Biochemist: This face of the bacterial glycine cleavage system H protein mixes exposed hydrophobic side chains with carboxylates. How does a minibinder cover the former without leaving the latter short of partners?

The target: MSDKKYSREHEWVETGADGIATIGITVHAQDALGDVVFVDLPEVGRVLAAGEVAGVVESVKAAADVYAPLSGEVTEVNEGLRNDPSLANSDPLGAGWFFRVRPSAPDEFGTLLDEPGYAEFVKSAS

The starting binder: GLPRRLRRKYERLVEAFERGRREYRRARREGLAPSLADVAENPRLRNPPPPIRVVREEAERLSPREREEILRYARRLRGNAAGAIVQAIELLR

The predicted pose of the binder on its target:
């Protein structure tokens, strides 16, 4: 069972014990994108509103905006991903994470899907 | 560092990246930038030119040797522009 939560925009969120949220793209999203070649990540210190564009992911066949699933301040970006964008394909739920935020609006967690809800969402959208 | 003969060429690649980002942000404001959901649902989706394409087109103006020298230099740097330059050159190899 995953502790990850999911947006309808195919971002995942996982909150650590320190309350910091790690954000990346789902297996479904990287499969649809194809081979990821570049990520444009937010600046550390940027204050995001939920639903705001936080970055861009580019593949060999498409580019897509990555939205902030939660409001908060960016605390870290994945330099490993910036240096090796293929991590978004090979390990999207782990080493392929994009950025971290300190959440500022706890009620927003209720807007996110759990894993079974996300699986049903993906199934119904296909 | 980079030799003086390549310094201005590297700066042009950085400028191409920043221009590509500005143009993509403009397209986003016009409603033209896809989400991940858009990409997943529409296999015929056409993007506005993404920033890495702008960098790649500028990098095509360089010789293969120049690209290799710049690649070696950019790999030691951090940030979105250096990352874009690395990946744009990798796509041309």
């Amino acid at each position: 069972m995953s502790d990850k939560k999911y947006s309808r925009e195919h971002e995942w969120v996982e909150t650590g014990a320190d309350g910091i949220a790690t954000i990346g793209i789902t297996v479904h999203a990287q499969d649809a994108l194809g081979d990821v070649v570049f990520v444009d990540l937010p600046e550390v210190g940027r204050v995001l509103a939920a639903g705001e564009v936080a970055g861009v992911v580019e593949s060999v066949k498409a580019a897509a905006d990555v939205y902030a699933p939660l409001s908060g301040e960016v605390t870290e970006v994945n330099e490993g991903l910036r240096n090796d964008p293929s991590l978004a394909n090979s390990d999207p739920l782990g080493a392929g994470w994009f950025f971290r935020v300190r959440p500022s609006a706890p009620d927003e967690f209720g807007t996110l899907l759990d894993e079974p809800g996300y699986a049903e969402f993906v199934k119904s959208a296909s | 560092g980079l030799p003086r003969r390549l310094r201005r060429k590297y700066e042009r690649l950085v400028e191409a990246f920043e221009r590509g980002r500005r143009e993509y942000r403009r397209a986003r404001r016009e409603g033209l930038a896809p989400s991940l959901a858009d990409v997943a649902e529409n296999p015929r989706l056409r993007n506005p030119p993404p920033p890495i394409r702008v960098v790649r087109e500028e990098a095509e103006r360089l010789s293969p040797r120049e690209r290799e020298e710049i690649l070696r230099y950019a790999r030691r740097l951090r940030g979105n522009a250096a990352g874009a330059i690395v990946q744009a050159i990798e796509l041309l190899r």

Structural biologist: We can compare variants with the parent, the best design so far. Every structure and outcome here is a computed prediction, not an assay result.

Biochemist: What does N80P do in the binder's helix 5?

Structural biologist: N80 hydrogen-bonds to target D40, R82 and the L41 backbone. The variant ranks far worse. Proline packs against target F38 but cannot make those bonds, a likely cost in this parent.

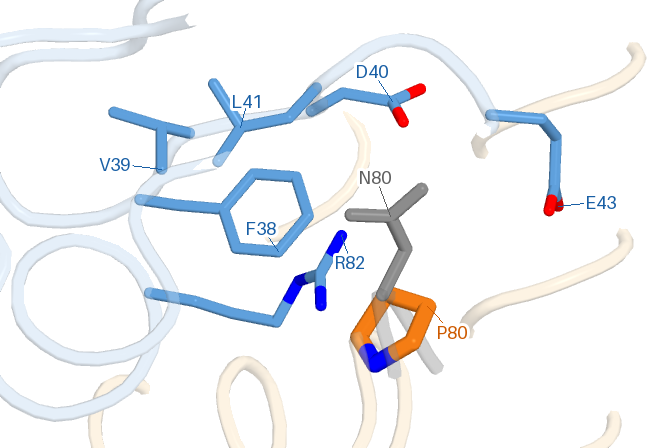
N80P near target F38, D40 and R82, with the old side chain gray, the new one orange and target residues blue. Throughout, dashed lines are the polar contacts of just the one model drawn; a bond that most other predictions lack is treated as absent in the text.

Biochemist: And A37L, I52E and R78M together?

Structural biologist: A37 grazes target R8, E9 and H10, I52 rests on F38 and E58, and R78 salt-bridges E79. This ranks worse. Leucine adds packing, but methionine loses the bridge and glutamate approaches the like-charged E58. Either could hurt.

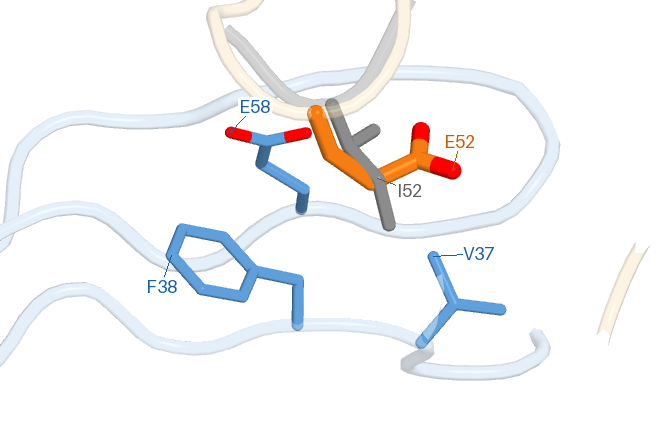
I52E beside target V37, F38 and E58.

Biochemist: What about V39I, I52F and A84L?

Structural biologist: Binder V39 contacts target A32, L33 and A62; I52 and A84 both meet F38. The set is predicted to be damaging. Phenylalanine leaves F38 for V37, while binder P34 and S35 lose their hydrogen bonds. Added bulk may shift the fit.

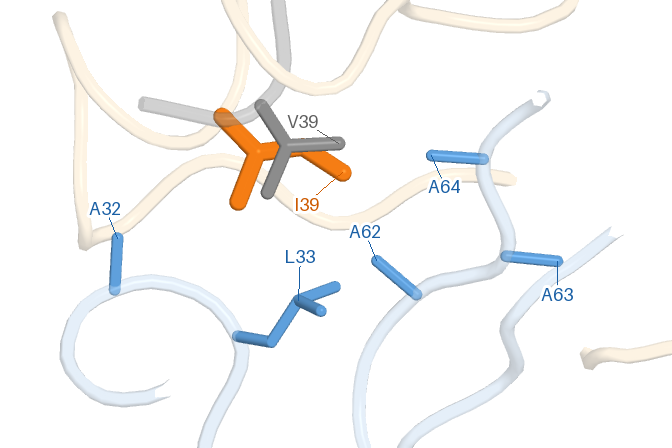
V39I among target A32, L33 and A62.

Biochemist: And A84I alone?

Structural biologist: Here only the alanine on target F38 changes, and the variant ranks far worse. Isoleucine reaches V37 too, but binder R28 loses its salt bridge to target D65. A larger side chain plausibly displaces the binder.

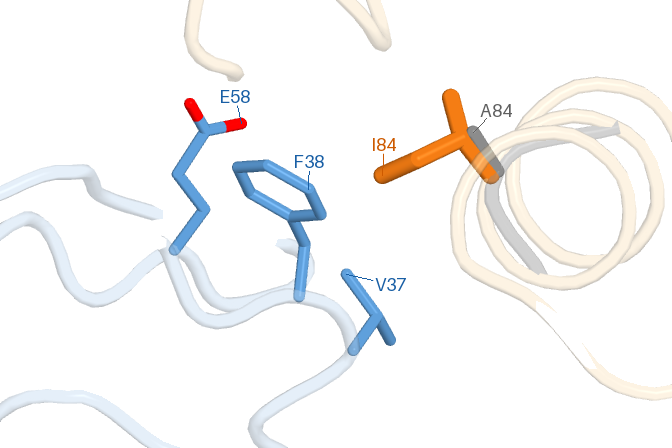
A84I near target V37 and F38, with the old binder laid onto the new pose.

Biochemist: How do R28Y, P34K and A40Q fare?

Structural biologist: Besides R28's bridge, target D65 has a backbone bond with binder P34. A40 skims target H10, H28 and A32. The prediction is severely damaging. The backbone bond survives and tyrosine bonds to target Y67, but the charge pair disappears, one possible cause.

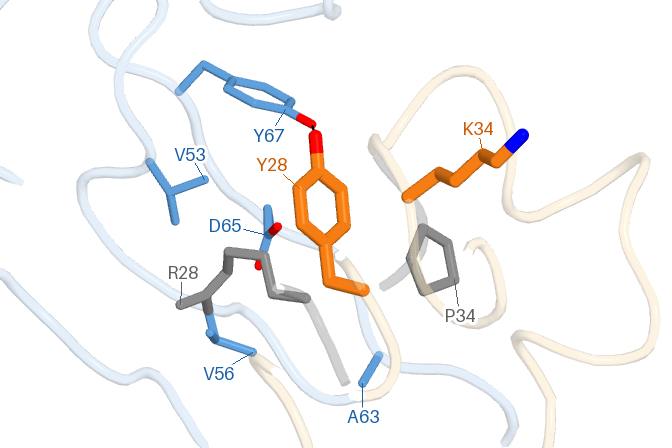
R28Y and P34K around target D65 and Y67.

Biochemist: What happens with R53P in helix 3?

Structural biologist: R53 has no steady target contact. The variant ranks better and becomes the parent. Proline only brushes target E58, while binder P50 gains packing on A63. It may stiffen this segment in a useful shape.

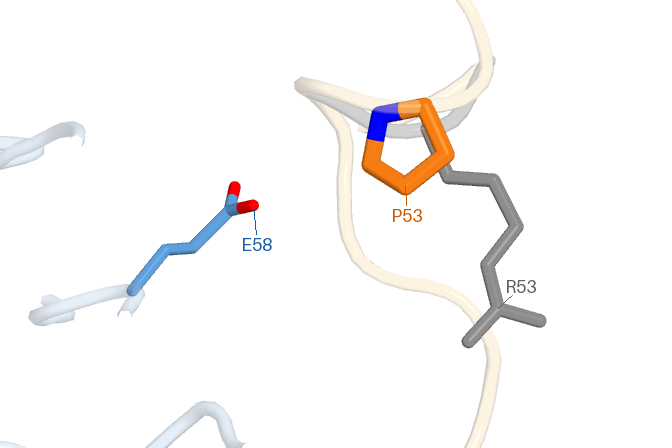
R53P beside target E58.

Biochemist: And A37E, N47A and Q87R?

Structural biologist: A37 lies near target E9, N47 packs on A62 and A63 and bonds to the latter's backbone, and Q87 covers V37 and P85. Together they rank far worse. Arginine gains a bond to the V37 backbone, but alanine forfeits N47's bond and binder S35 loses E9. Those losses may dominate.

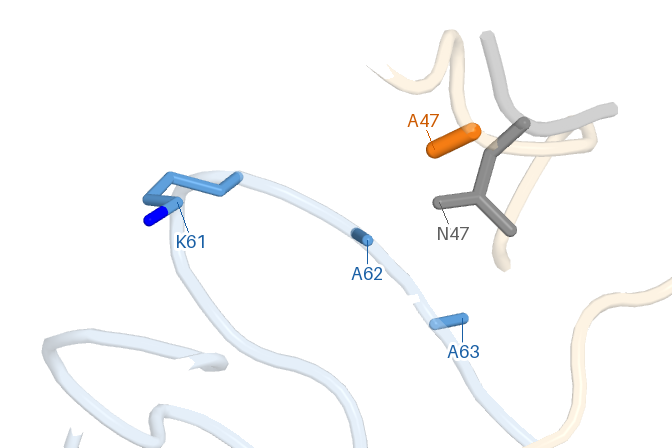
N47A near target K61, A62 and A63.

Biochemist: What of P34D, L36H and N47D?

Structural biologist: P34 and N47 bond to the target's backbone, while L36 nestles among target H10, I25, A29, L33 and A64. The combination is predicted to be highly damaging, and no reliable pose emerges. Polar histidine may suit that largely hydrophobic pocket poorly, though the aspartates are also suspects.

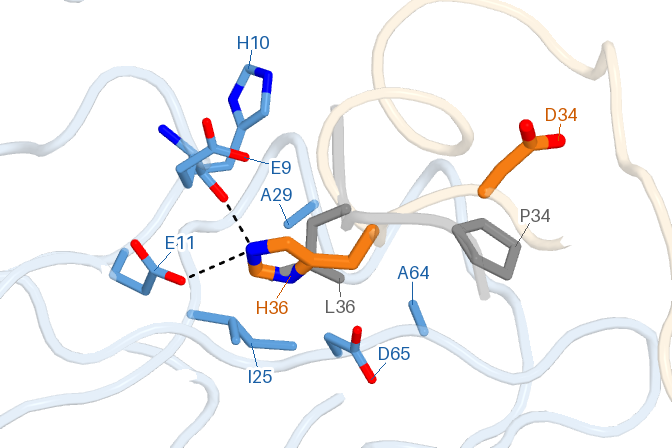
L36H and P34D near target H10, I25, A29 and D65.

Biochemist: Does N80P behave differently with P53 present?

Structural biologist: N80 still bonds to target D40, R82 and L41, and replacing it again ranks far worse. Proline now hardly reaches the target, so little seems to offset the lost bonds.

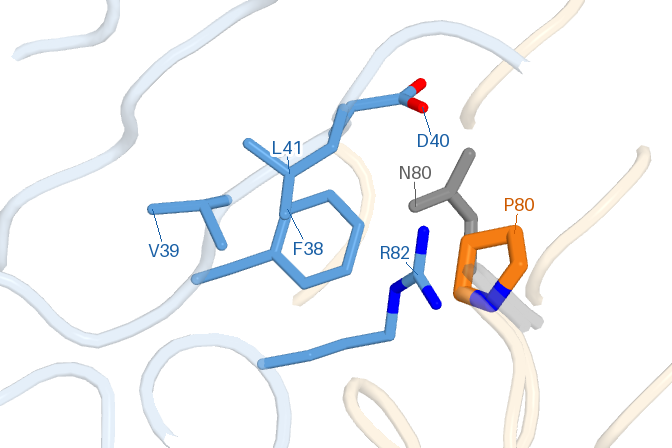
N80P near target F38, D40 and R82.

Biochemist: And A37T in helix 2?

Structural biologist: The alanine sits lightly against target R8, E9 and H10. Threonine ranks worse. It bonds to E9 and the R8 backbone, but binder S35 loses E9, suggesting competition for one partner.

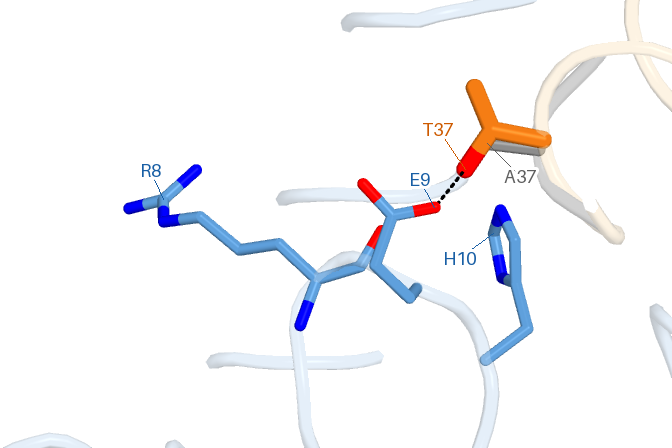
A37T beside target R8, E9 and H10.

Biochemist: How about R28V, S35N and I52M?

Structural biologist: R28 pairs with target D65, S35 engages E9 and Y67, and I52 meets F38 and E58. The variant ranks far worse. Methionine preserves isoleucine's contacts, whereas valine and asparagine make only glancing ones, making them the likelier causes.

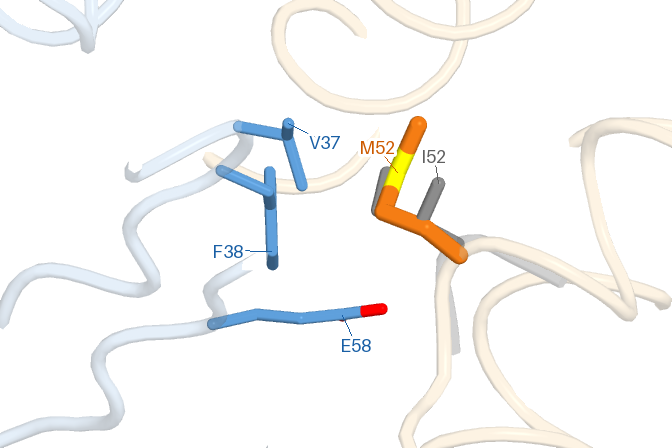
I52M against target V37, F38 and E58.

Biochemist: What does the loop substitution P50K do?

Structural biologist: P50 lies against target E58 and A63. Lysine is predicted to be advantageous and joins the parent. It keeps that packing and bonds to the backbone of target S59 and V60, probably because its long chain can deliver an amine to carbonyls. Binder Y24 also gains bonds to D65.

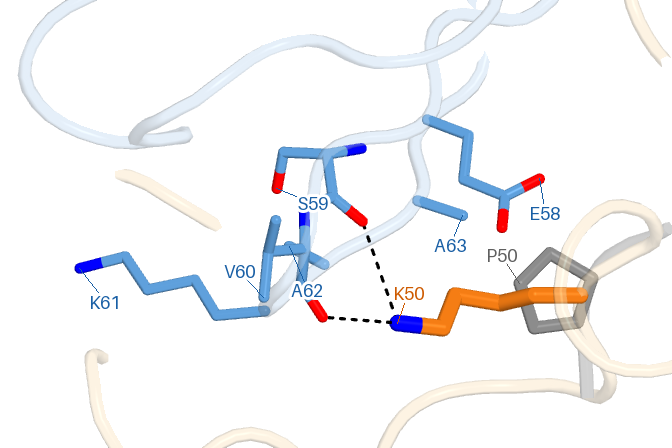
P50K beside target E58, S59, V60 and A63.

Biochemist: And F17S, N80Q and Q87D?

Structural biologist: F17 packs on target F38, N80 has its bonds around D40, and Q87 covers V37 and P85. These substitutions rank far worse. Serine loses contact, glutamine keeps only D40, and aspartate scarcely touches anything. Uncovering the hydrophobic patch may contribute.

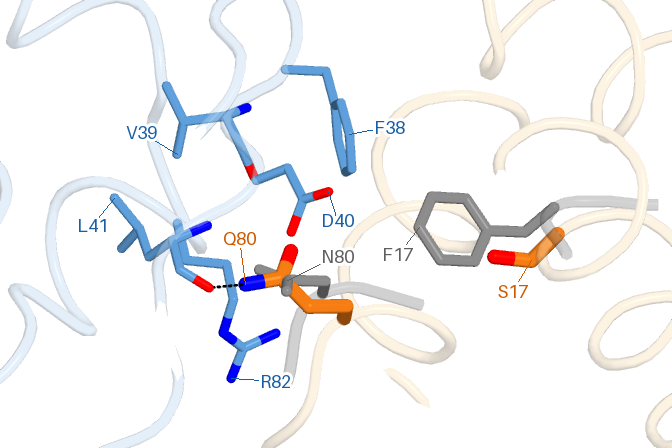
N80Q and F17S around target F38, D40 and R82.

Biochemist: What about the binder's A33H?

Structural biologist: This loop alanine just brushes target D65. Histidine is predicted to be very damaging. It packs against D65 and bonds to it, while binder N47 loses a bond to K61. The contacts do not explain so large a drop.

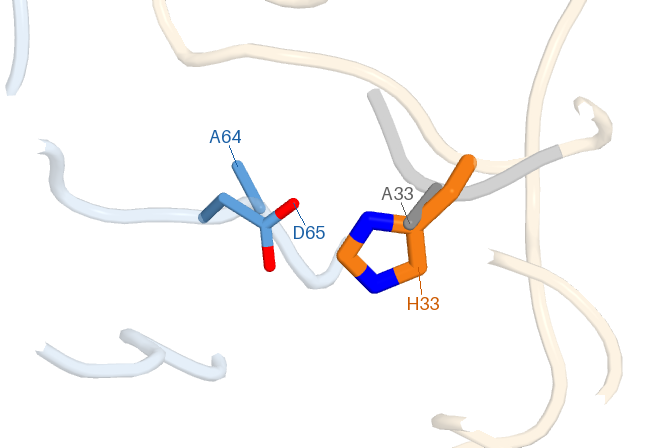
A33H beside target A64 and D65.

Biochemist: And P48E, N80P and G83A?

Structural biologist: P48 grazes target A63, N80 bonds to D40, R82 and L41, and G83 skims F38 and R82. The variant ranks better, and all three enter the parent. Glutamate has no steady contact, proline packs on F38 and alanine on R82. Alanine's packing and helix preference might compensate for the lost bonds, but P48E and the inherited K50 could also explain why proline now fits.

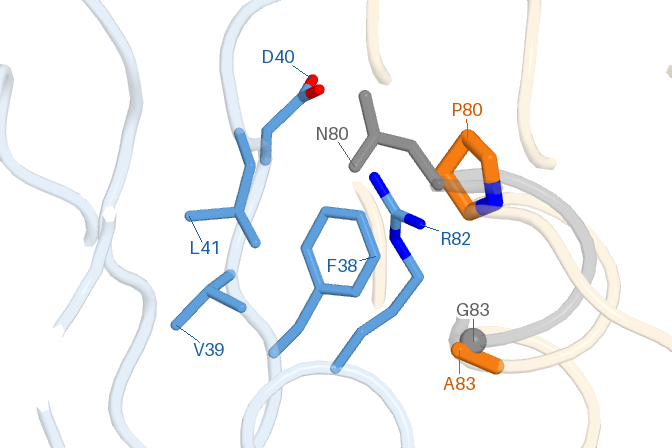
N80P and G83A near target F38, D40 and R82.

Biochemist: What does P43S do?

Structural biologist: The backbone of this loop proline bonds to target K61. Serine ranks worse. It makes no steady contact, and binder R46, N47 and P51 lose contacts too, so proline may hold the loop in shape.

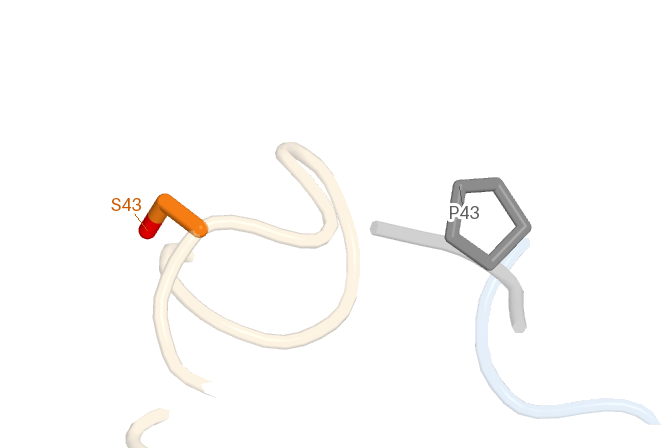
P43S, with the old binder laid onto the new pose.

Biochemist: And F17S, R25E and N47H?

Structural biologist: F17 rests on target F38, R25 has no steady partner, and N47 bonds to the A63 backbone. The variant ranks far worse, with no trustworthy pose. Disturbing two separate contact sites could explain it, but no substitution is isolated.

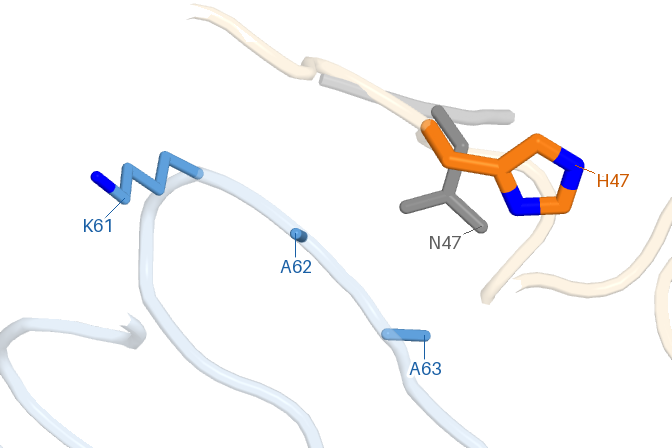
N47H near target K61, A62 and A63.

Biochemist: Which design comes out best overall?

Structural biologist: The one carrying P48E, P50K, R53P, N80P and G83A. It ranks far better than the start, with a confidently predicted interface.

Its sequence: GLPRRLRRKYERLVEAFERGRREYRRARREGLAPSLADVAENPRLRNEPKPIPVVREEAERLSPREREEILRYARRLRGPAAAAIVQAIELLR

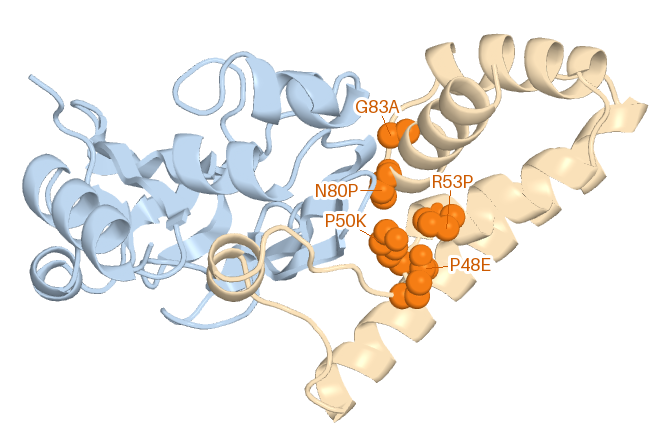
The final complex, with the target pale blue, the binder pale orange and the changed side chains as orange spheres.

Biochemist: So what does this target want from a binder?

Structural biologist: The predictions favor hydrophobic cover for target V37 and F38, from binder F17, I52 and a small A84, with L36 and V39 against the patch around target L33. Among polar partners, binder R21 pairs with target D40, R28 and Y24 with D65, and S35 with E9, while P34 and N47 bond to the target's backbone. Lysine is favored at binder position 50, and proline at 43 and 53, perhaps for shape.

They disfavor enlarging the binder's alanines at 33, 37 and 84, even when that adds contacts. Removing R28's charge or putting acid near target E58 also looks risky, though both appear only in combinations. Proline at binder position 80 is favored only alongside its accompanying substitutions.